Substitutions in a nanobody directed at a Cystobacter protein

The target was a transcobalamin-like C-terminal domain-containing protein from Cystobacter, possibly a single domain of it.

Target sequence: MTAWVATQAAARRTPAIAIKHSGSGAMVYVTGIDGVKNQGGGRDKRNWQLWVNGTYADAGVGAKVLQAGDKVLWKFAPPPPSGS

Starting nanobody (the binder, numbered sequentially like the target): QVQLVESGGGLVRTGGSLRLSCAASGSVSRDDFFKWYRQAPGLQREWIATILIEGITIYASSVEGRFTGSRENEETVYLYLNNLEPEDTAVYYCEVDDVETGESYWGQGTQVTVSS

Structure prediction before any mutation:
């Protein structure tokens, strides 16, 4: 399954978690979770980030295919250090 | 019908660890989703982790790196709580979603208390 399918499964039911996004399929981009919206560009700005197995994902949530045993984390954080 | 029973809660000092268990009885498939929630006194219930098929897990930002969910078998899931802080004090609930029917089932909860 993709990380997007996994995220939607985690968000449904009681209490439901509101996920805001743009795009569809492989082009899905998460813009808000549980009422907390991306803050935009900038070194101090916090945005929703997809992390898989402790590593910042190398593909968008709709394109990231998960493997058995993968651990997914949504972080609301400034850009990772290094390479930024 | 599915019945869920959480266990493993207790009193622990700051920095301590606990393992919570959720045991399901009734018709549970390995494709069904288990979720962990918690509710602190005076606050709304908070989602913290979901355990999906094939051992895939997903976590809320609030528990980043400190909690680990696992599924032992079709009827049993664990939540490992590490580096506990007083703010983690809550009743912890498990919940299962039946993928085929869309019905949700809840446990009665297990109390976790973290002292300073």
């Amino acid at each position: 399954m993709t990380a997007w399918v996994a995220t939607q499964a985690a968000a449904r039911r009681t209490p439901a978690i509101a996920i805001k996004h743009s795009g569809s399929g492989a082009m899905v981009y998460v813009t808000g979770i549980d009422g907390v919206k991306n803050q935009g560009g900038g070194r101090d700005k916090r945005n929703w980030q997809l992390w898989v197995n402790g590593t910042y994902a190398d593909a968008g949530v709709g394109a990231k295919v998960l493997q058995a045993g993968d651990k997914v984390l949504w972080k609301f954080a400034p850009p990772p250090p290094s390479g930024s | 019908q599915v019945q869920l029973v959480e266990s493993g809660g207790g009193l622990v000092r700051t920095g301590g660890s606990l393992r919570l268990s959720c045991a399901a009885s009734g018709s549970v498939s390995r494709d069904d989703f288990f979720k962990w929630y918690r509710q602190a006194p005076g606050l709304q219930r908070e989602w913290i982790a979901t355990i999906l098929i094939e051992g895939i897990t997903i976590y809320a930002s609030s528990v980043e790196g400190r909690f680990t969910g696992s599924r032992e078998n079709e009827e049993t899931v664990y939540l490992y709580l590490n580096n506990l802080e007083p703010e983690d004090t809550a009743v912890y609930y498990c919940e299962v979603d039946d993928v085929e029917t869309g019905e949700s089932y809840w446990g009665q909860g297990t109390q976790v208390t973290v002292s300073s």

All structures and binding outcomes reported here were computed, and none was measured in an assay.

1. Our calculations indicated that I56V + D97Q disfavored complex formation relative to the starting nanobody, which served as the initial reference. In CDR2, Ile56 had rested against target Leu66 and Gln67, while Asp97 in CDR3 had met target Arg13. The substitutions shortened a hydrophobic side chain and removed a negative charge, but the design could not be placed reliably, and their effects could not be separated.

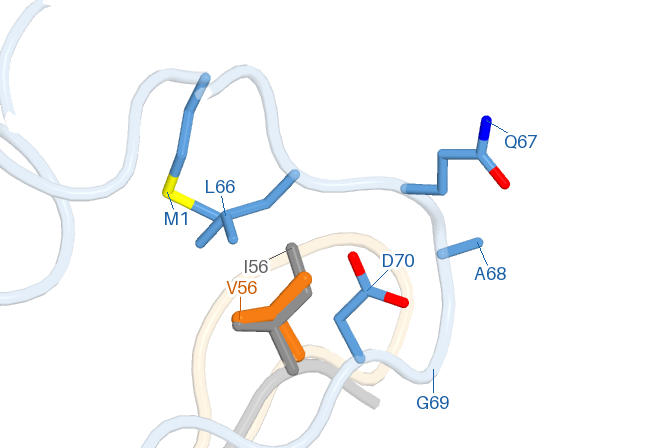
I56V near target Leu66 and Gln67, with the old side chain gray, the new one orange and target residues blue. Here and below, any dashes link polar atoms that lie close in one sampled model; the text goes by what most predictions agree on, which may be fewer bonds.

2. After T57D, the predicted affinity was lower. Thr57 in CDR2 had formed backbone hydrogen bonds with target Asp70 and Val72, as in paired β-strands. Aspartate suits strands less well than threonine and may have disturbed this pairing, although no dependable binding geometry emerged.

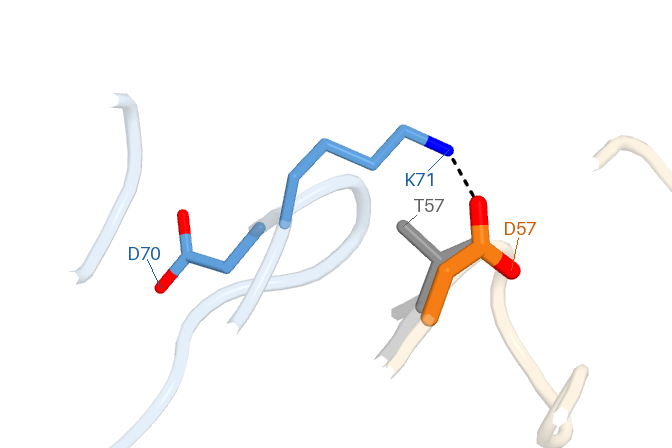
T57D beside target Asp70 and Lys71.

3. The modelled effect of L52R + E54Y on binding was a reduction. Within CDR2, Leu52 had touched Ala6 in the target helix, and Glu54 had lain against target Ala68 while bonding to the Gly69 backbone. Either larger replacement might have fitted poorly against these small residues, but the complex was too uncertain to tell.

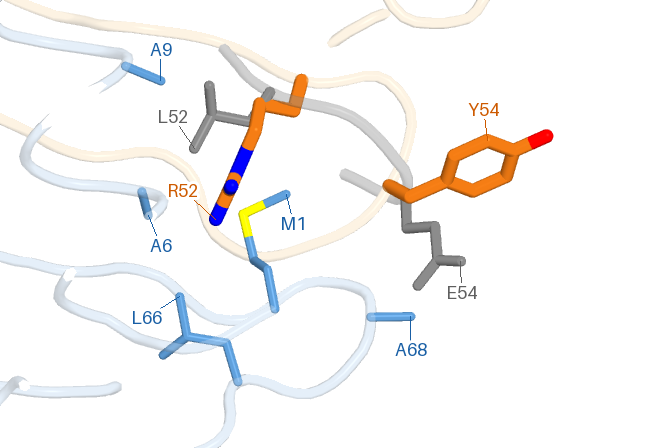
L52R + E54Y laid onto the reference pose, near target Ala6 and Ala68.

4. As a result of E54S, computed affinity decreased, and the design had no well-defined placement. Serine could in principle retain the backbone bond to target Gly69, so the glutamate side chain beside target Ala68 probably contributed something of its own.

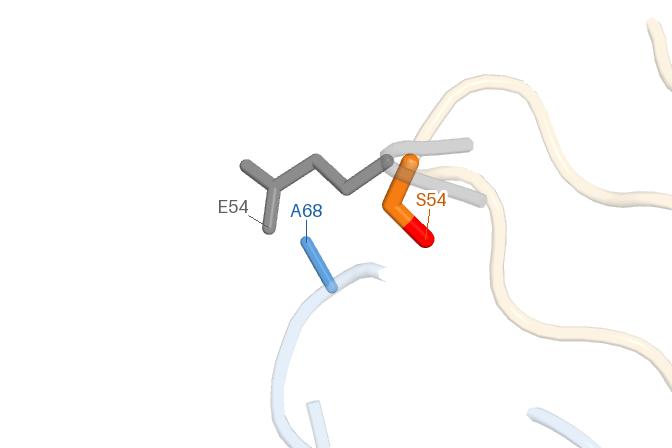
E54S next to target Ala68.

5. The calculations indicated that T57N + Y59V disfavored association. Both binder positions had bonded to the backbone of target Val72, and the Tyr59 ring had lain against target Lys71. Losing either the strand-favoring threonine or the aromatic surface could have been responsible, since the new interface was unresolved.

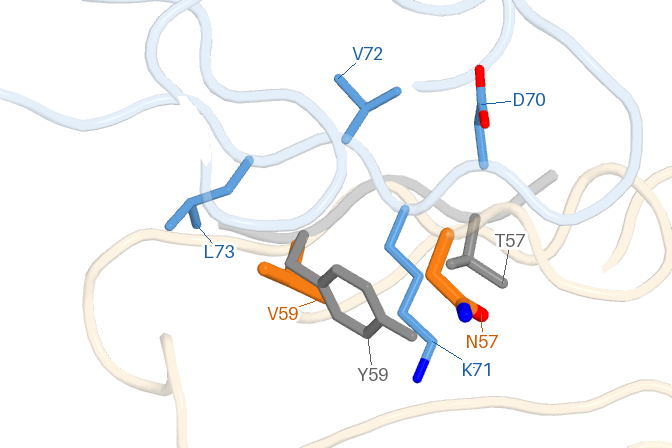
T57N + Y59V laid onto the reference pose, alongside target Asp70 to Leu73.

6. After I56R, the expected affinity was lower, again without a trustworthy model of the complex. A long, charged side chain was presumably a poor replacement for the compact hydrocarbon that had covered target Leu66 and Gln67.

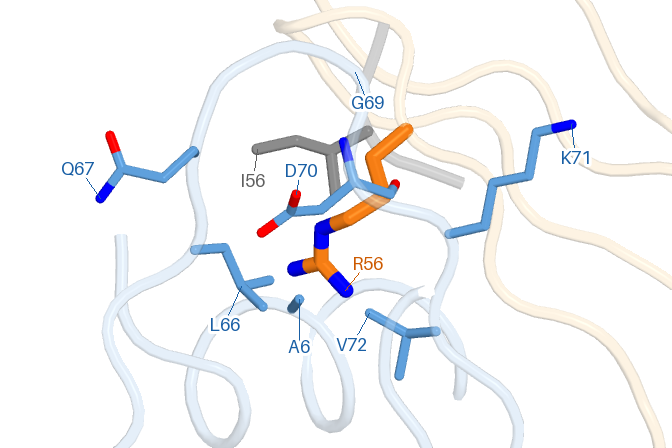
I56R laid onto the reference pose, near target Leu66 and Gln67.

7. The predicted effect of Y59W was a large improvement, and this design became the reference. Trp59 kept the backbone bond to target Val72, although this model lacked the Lys71 contact. Elsewhere, binder Lys35 and Trp47 reached target Arg13, and binder Ile56 reached Met1, while Lys35, Tyr37 and Trp47 lost contact with target Ala10, Pro15 and Ile17, respectively. The larger ring may have reseated the nanobody, but the local contacts did not explain the gain.

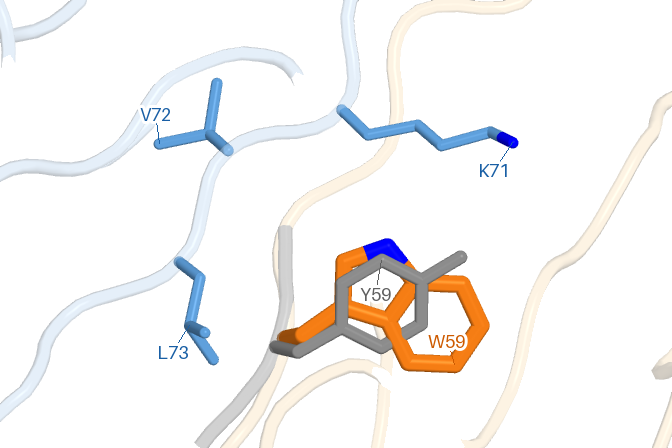
Y59W beside target Lys71, Val72 and Leu73.

8. As a result of K35Y + D97S, computed affinity increased, and both substitutions were carried forward. In CDR1, Lys35 had bonded to the backbone of target Arg12 and touched Arg13. Tyr35 bonded instead to the Ala9 backbone and lay against both arginines. Binder Asp97 had only grazed Arg12, and Ser97 made no lasting contact. A neutral ring plausibly suited the arginines better than a positive lysine, although neither substitution was examined alone.

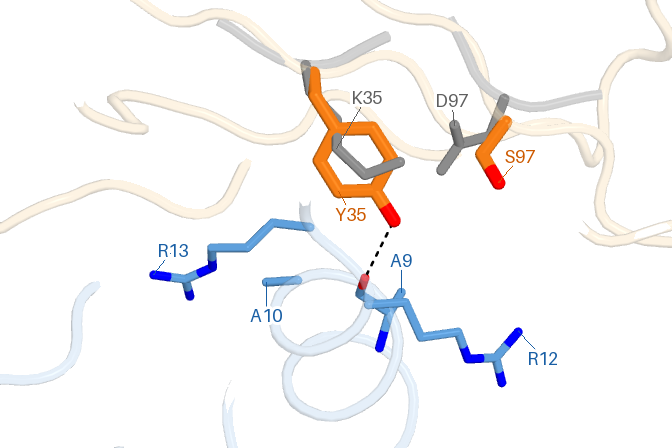
K35Y + D97S near target Ala9, Ala10, Arg12 and Arg13.

9. Our calculations indicated that the reversion W59Y strongly disfavored complex formation. In these models both aromatic residues touched target Lys71 and bonded to the Val72 backbone. The contacts therefore did not distinguish them, although the broader surface of tryptophan may have mattered.

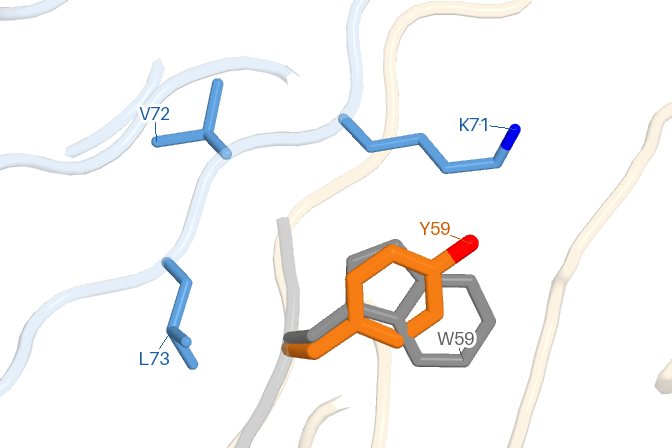
W59Y alongside target Lys71, Val72 and Leu73.

10. After W59Y + V99A, the predicted affinity was lower. Tyr59 again preserved the contacts with target Lys71 and Val72, whereas shortening Val99 in CDR3 removed a marginal contact with target Arg12. The decline was milder than with W59Y alone, for reasons the contacts did not reveal.

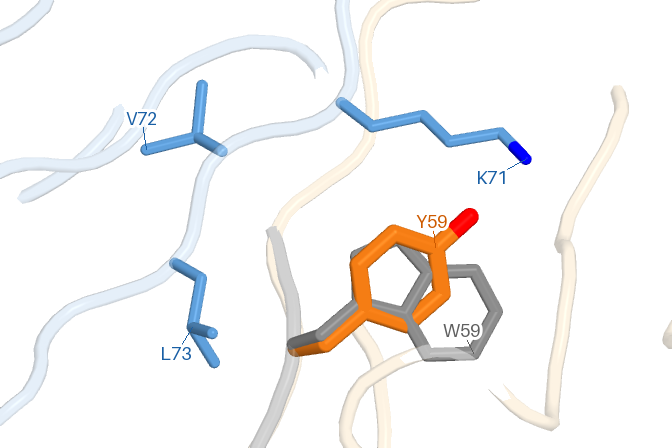
W59Y in this design, with target Lys71, Val72 and Leu73.

11. The modelled effect of Y35D + T57V was a large reduction in binding, and no credible arrangement of the complex was obtained. The design lost both the ring beside target Arg12 and Arg13 and the threonine hydroxyl in the segment paired with target Asp70 and Val72. Either loss could have been responsible.

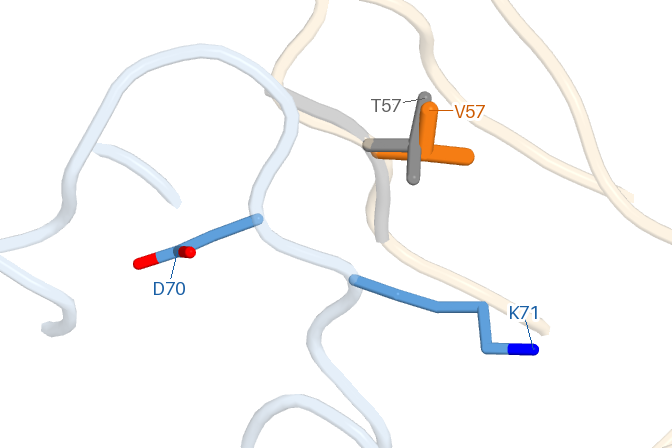
T57V beside target Asp70 and Lys71.

12. As a result of F33L, expected affinity decreased. Phe33 in CDR1 had touched target Ala9 and Arg12, whereas leucine reached only Ala9. Binder Tyr35 also lost its Arg12 contact, although binder Ile58 gained one with target Ala6. The cost may have arisen indirectly, through poorer seating of Tyr35.

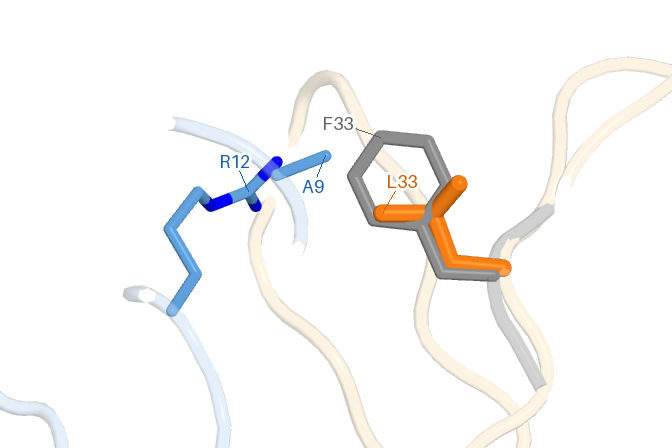
F33L near target Ala9 and Arg12.

13. The calculations indicated that Y35E strongly disfavored association. Glutamate still touched target Arg13 but lacked the tyrosine's hydrogen bond to Ala9 and its contact with Arg12. Binder Glu95 also lost its hydrogen bond to target Thr14, while binder Ile58 gained contact with Ala6. Despite the nearby arginines, a negative charge apparently could not replace the ring and its hydroxyl.

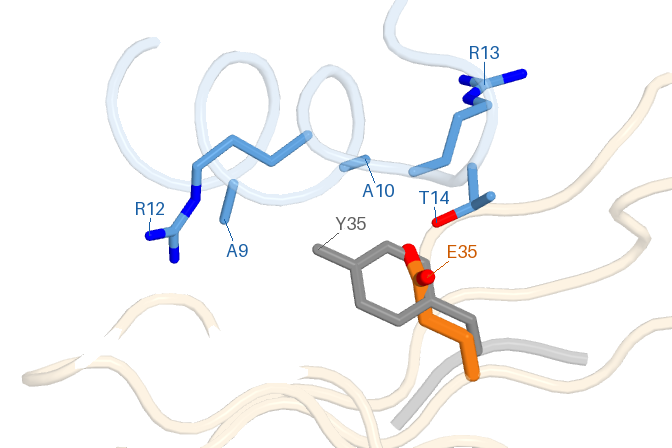
Y35E near target Ala9, Arg12, Arg13 and Thr14.

14. After I56V, the predicted affinity was about the same, and the reference retained isoleucine. Valine kept the contacts with target Met1 and Leu66 and lost that with Gln67, which thus seemed dispensable. This cast suspicion on D97Q in the first design, although the background had since changed.

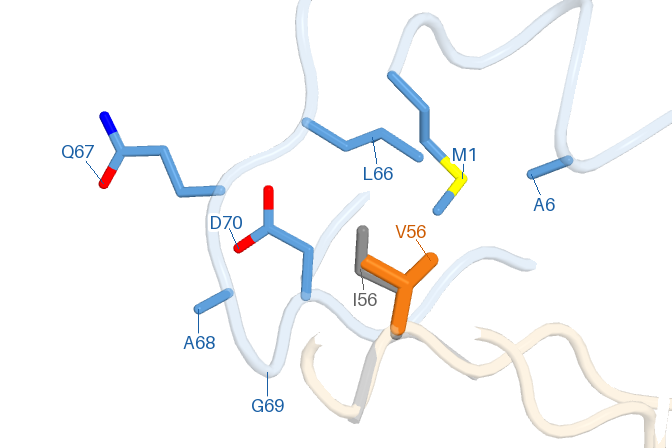
I56V near target Met1, Leu66 and Gln67.

15. The computed effect of T57K + W59Q was a large reduction in binding, with the nanobody's position left uncertain. Both binder residues had been paired with the target backbone around Val72. Removing tryptophan probably contributed, given the cost of W59Y, and the new lysine may also have been unfavorable near target Lys71.

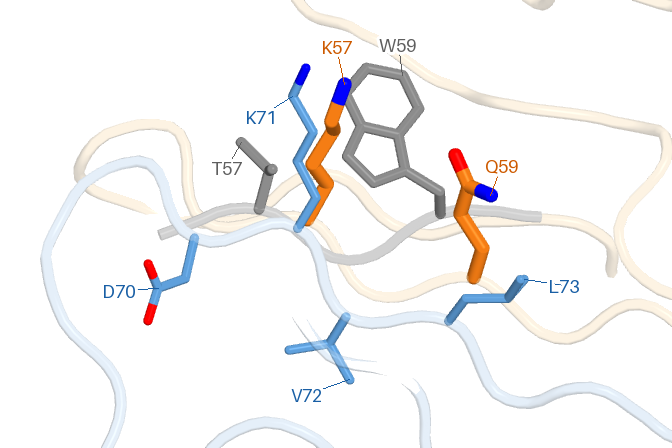
T57K + W59Q alongside target Asp70 to Leu73.

16. As a result of F33P, predicted affinity increased, and this design became the reference. Proline gave up the phenylalanine's contacts with target Ala9 and Arg12 and formed no persistent ones, but binder Tyr35 gained contact with target Ala10. Together with F33L, this suggested that position 33 acted through CDR1 shape and the placement of Tyr35 more than through direct contact.

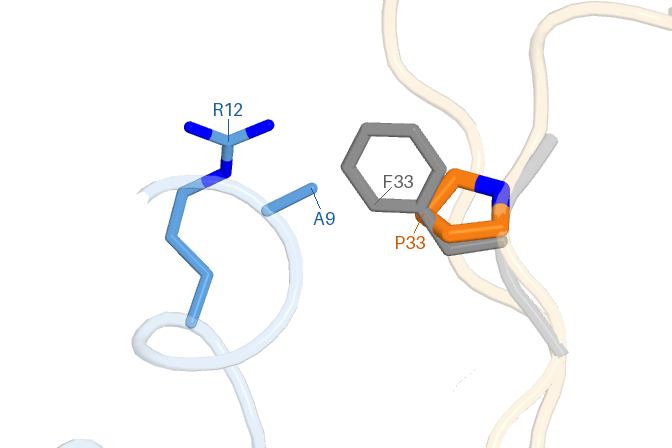
F33P near target Ala9 and Arg12.

The best design overall carried F33P + K35Y + Y59W + D97S. It was predicted to bind far better than the starting nanobody, through a confidently modelled interface.

Final sequence: QVQLVESGGGLVRTGGSLRLSCAASGSVSRDDPFYWYRQAPGLQREWIATILIEGITIWASSVEGRFTGSRENEETVYLYLNNLEPEDTAVYYCEVSDVETGESYWGQGTQVTVSS

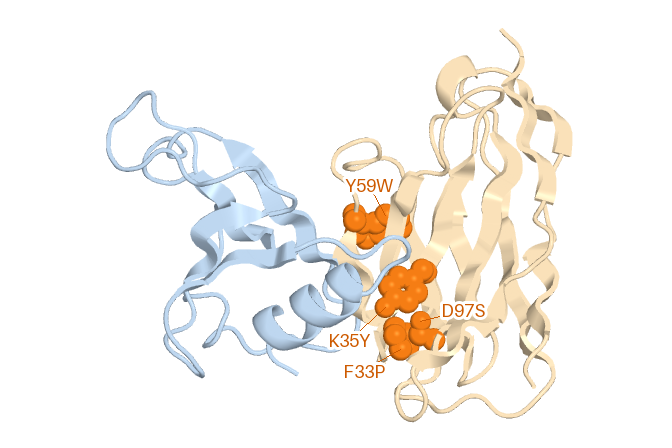
The final complex, with the target pale blue, the binder pale orange and the substituted side chains as orange spheres.

The predictions favored a binder whose CDR2 paired with the target backbone at Gly69, Asp70 and Val72, using glutamate at 54, threonine at 57 and, most clearly, tryptophan at 59 beside target Lys71. Position 56 suited isoleucine or valine against target Met1 and Leu66. At the target helix and following loop, the preference was for tyrosine at 35, bonding to Ala9 and covering Ala10, Arg12 and Arg13, with proline nearby at 33. The final model also placed binder Leu52 and Ile58 against the helix alanines, Tyr37 and Glu95 in hydrogen bonds with target Thr14, and Glu64 in a salt bridge with target Lys75, although none of these was varied alone. The predictions argued against an acidic residue at 35, leucine at 33, serine at 54, arginine at 56 and anything smaller than tryptophan among the residues tried at 59. Every design that replaced Thr57 was also predicted to bind less well.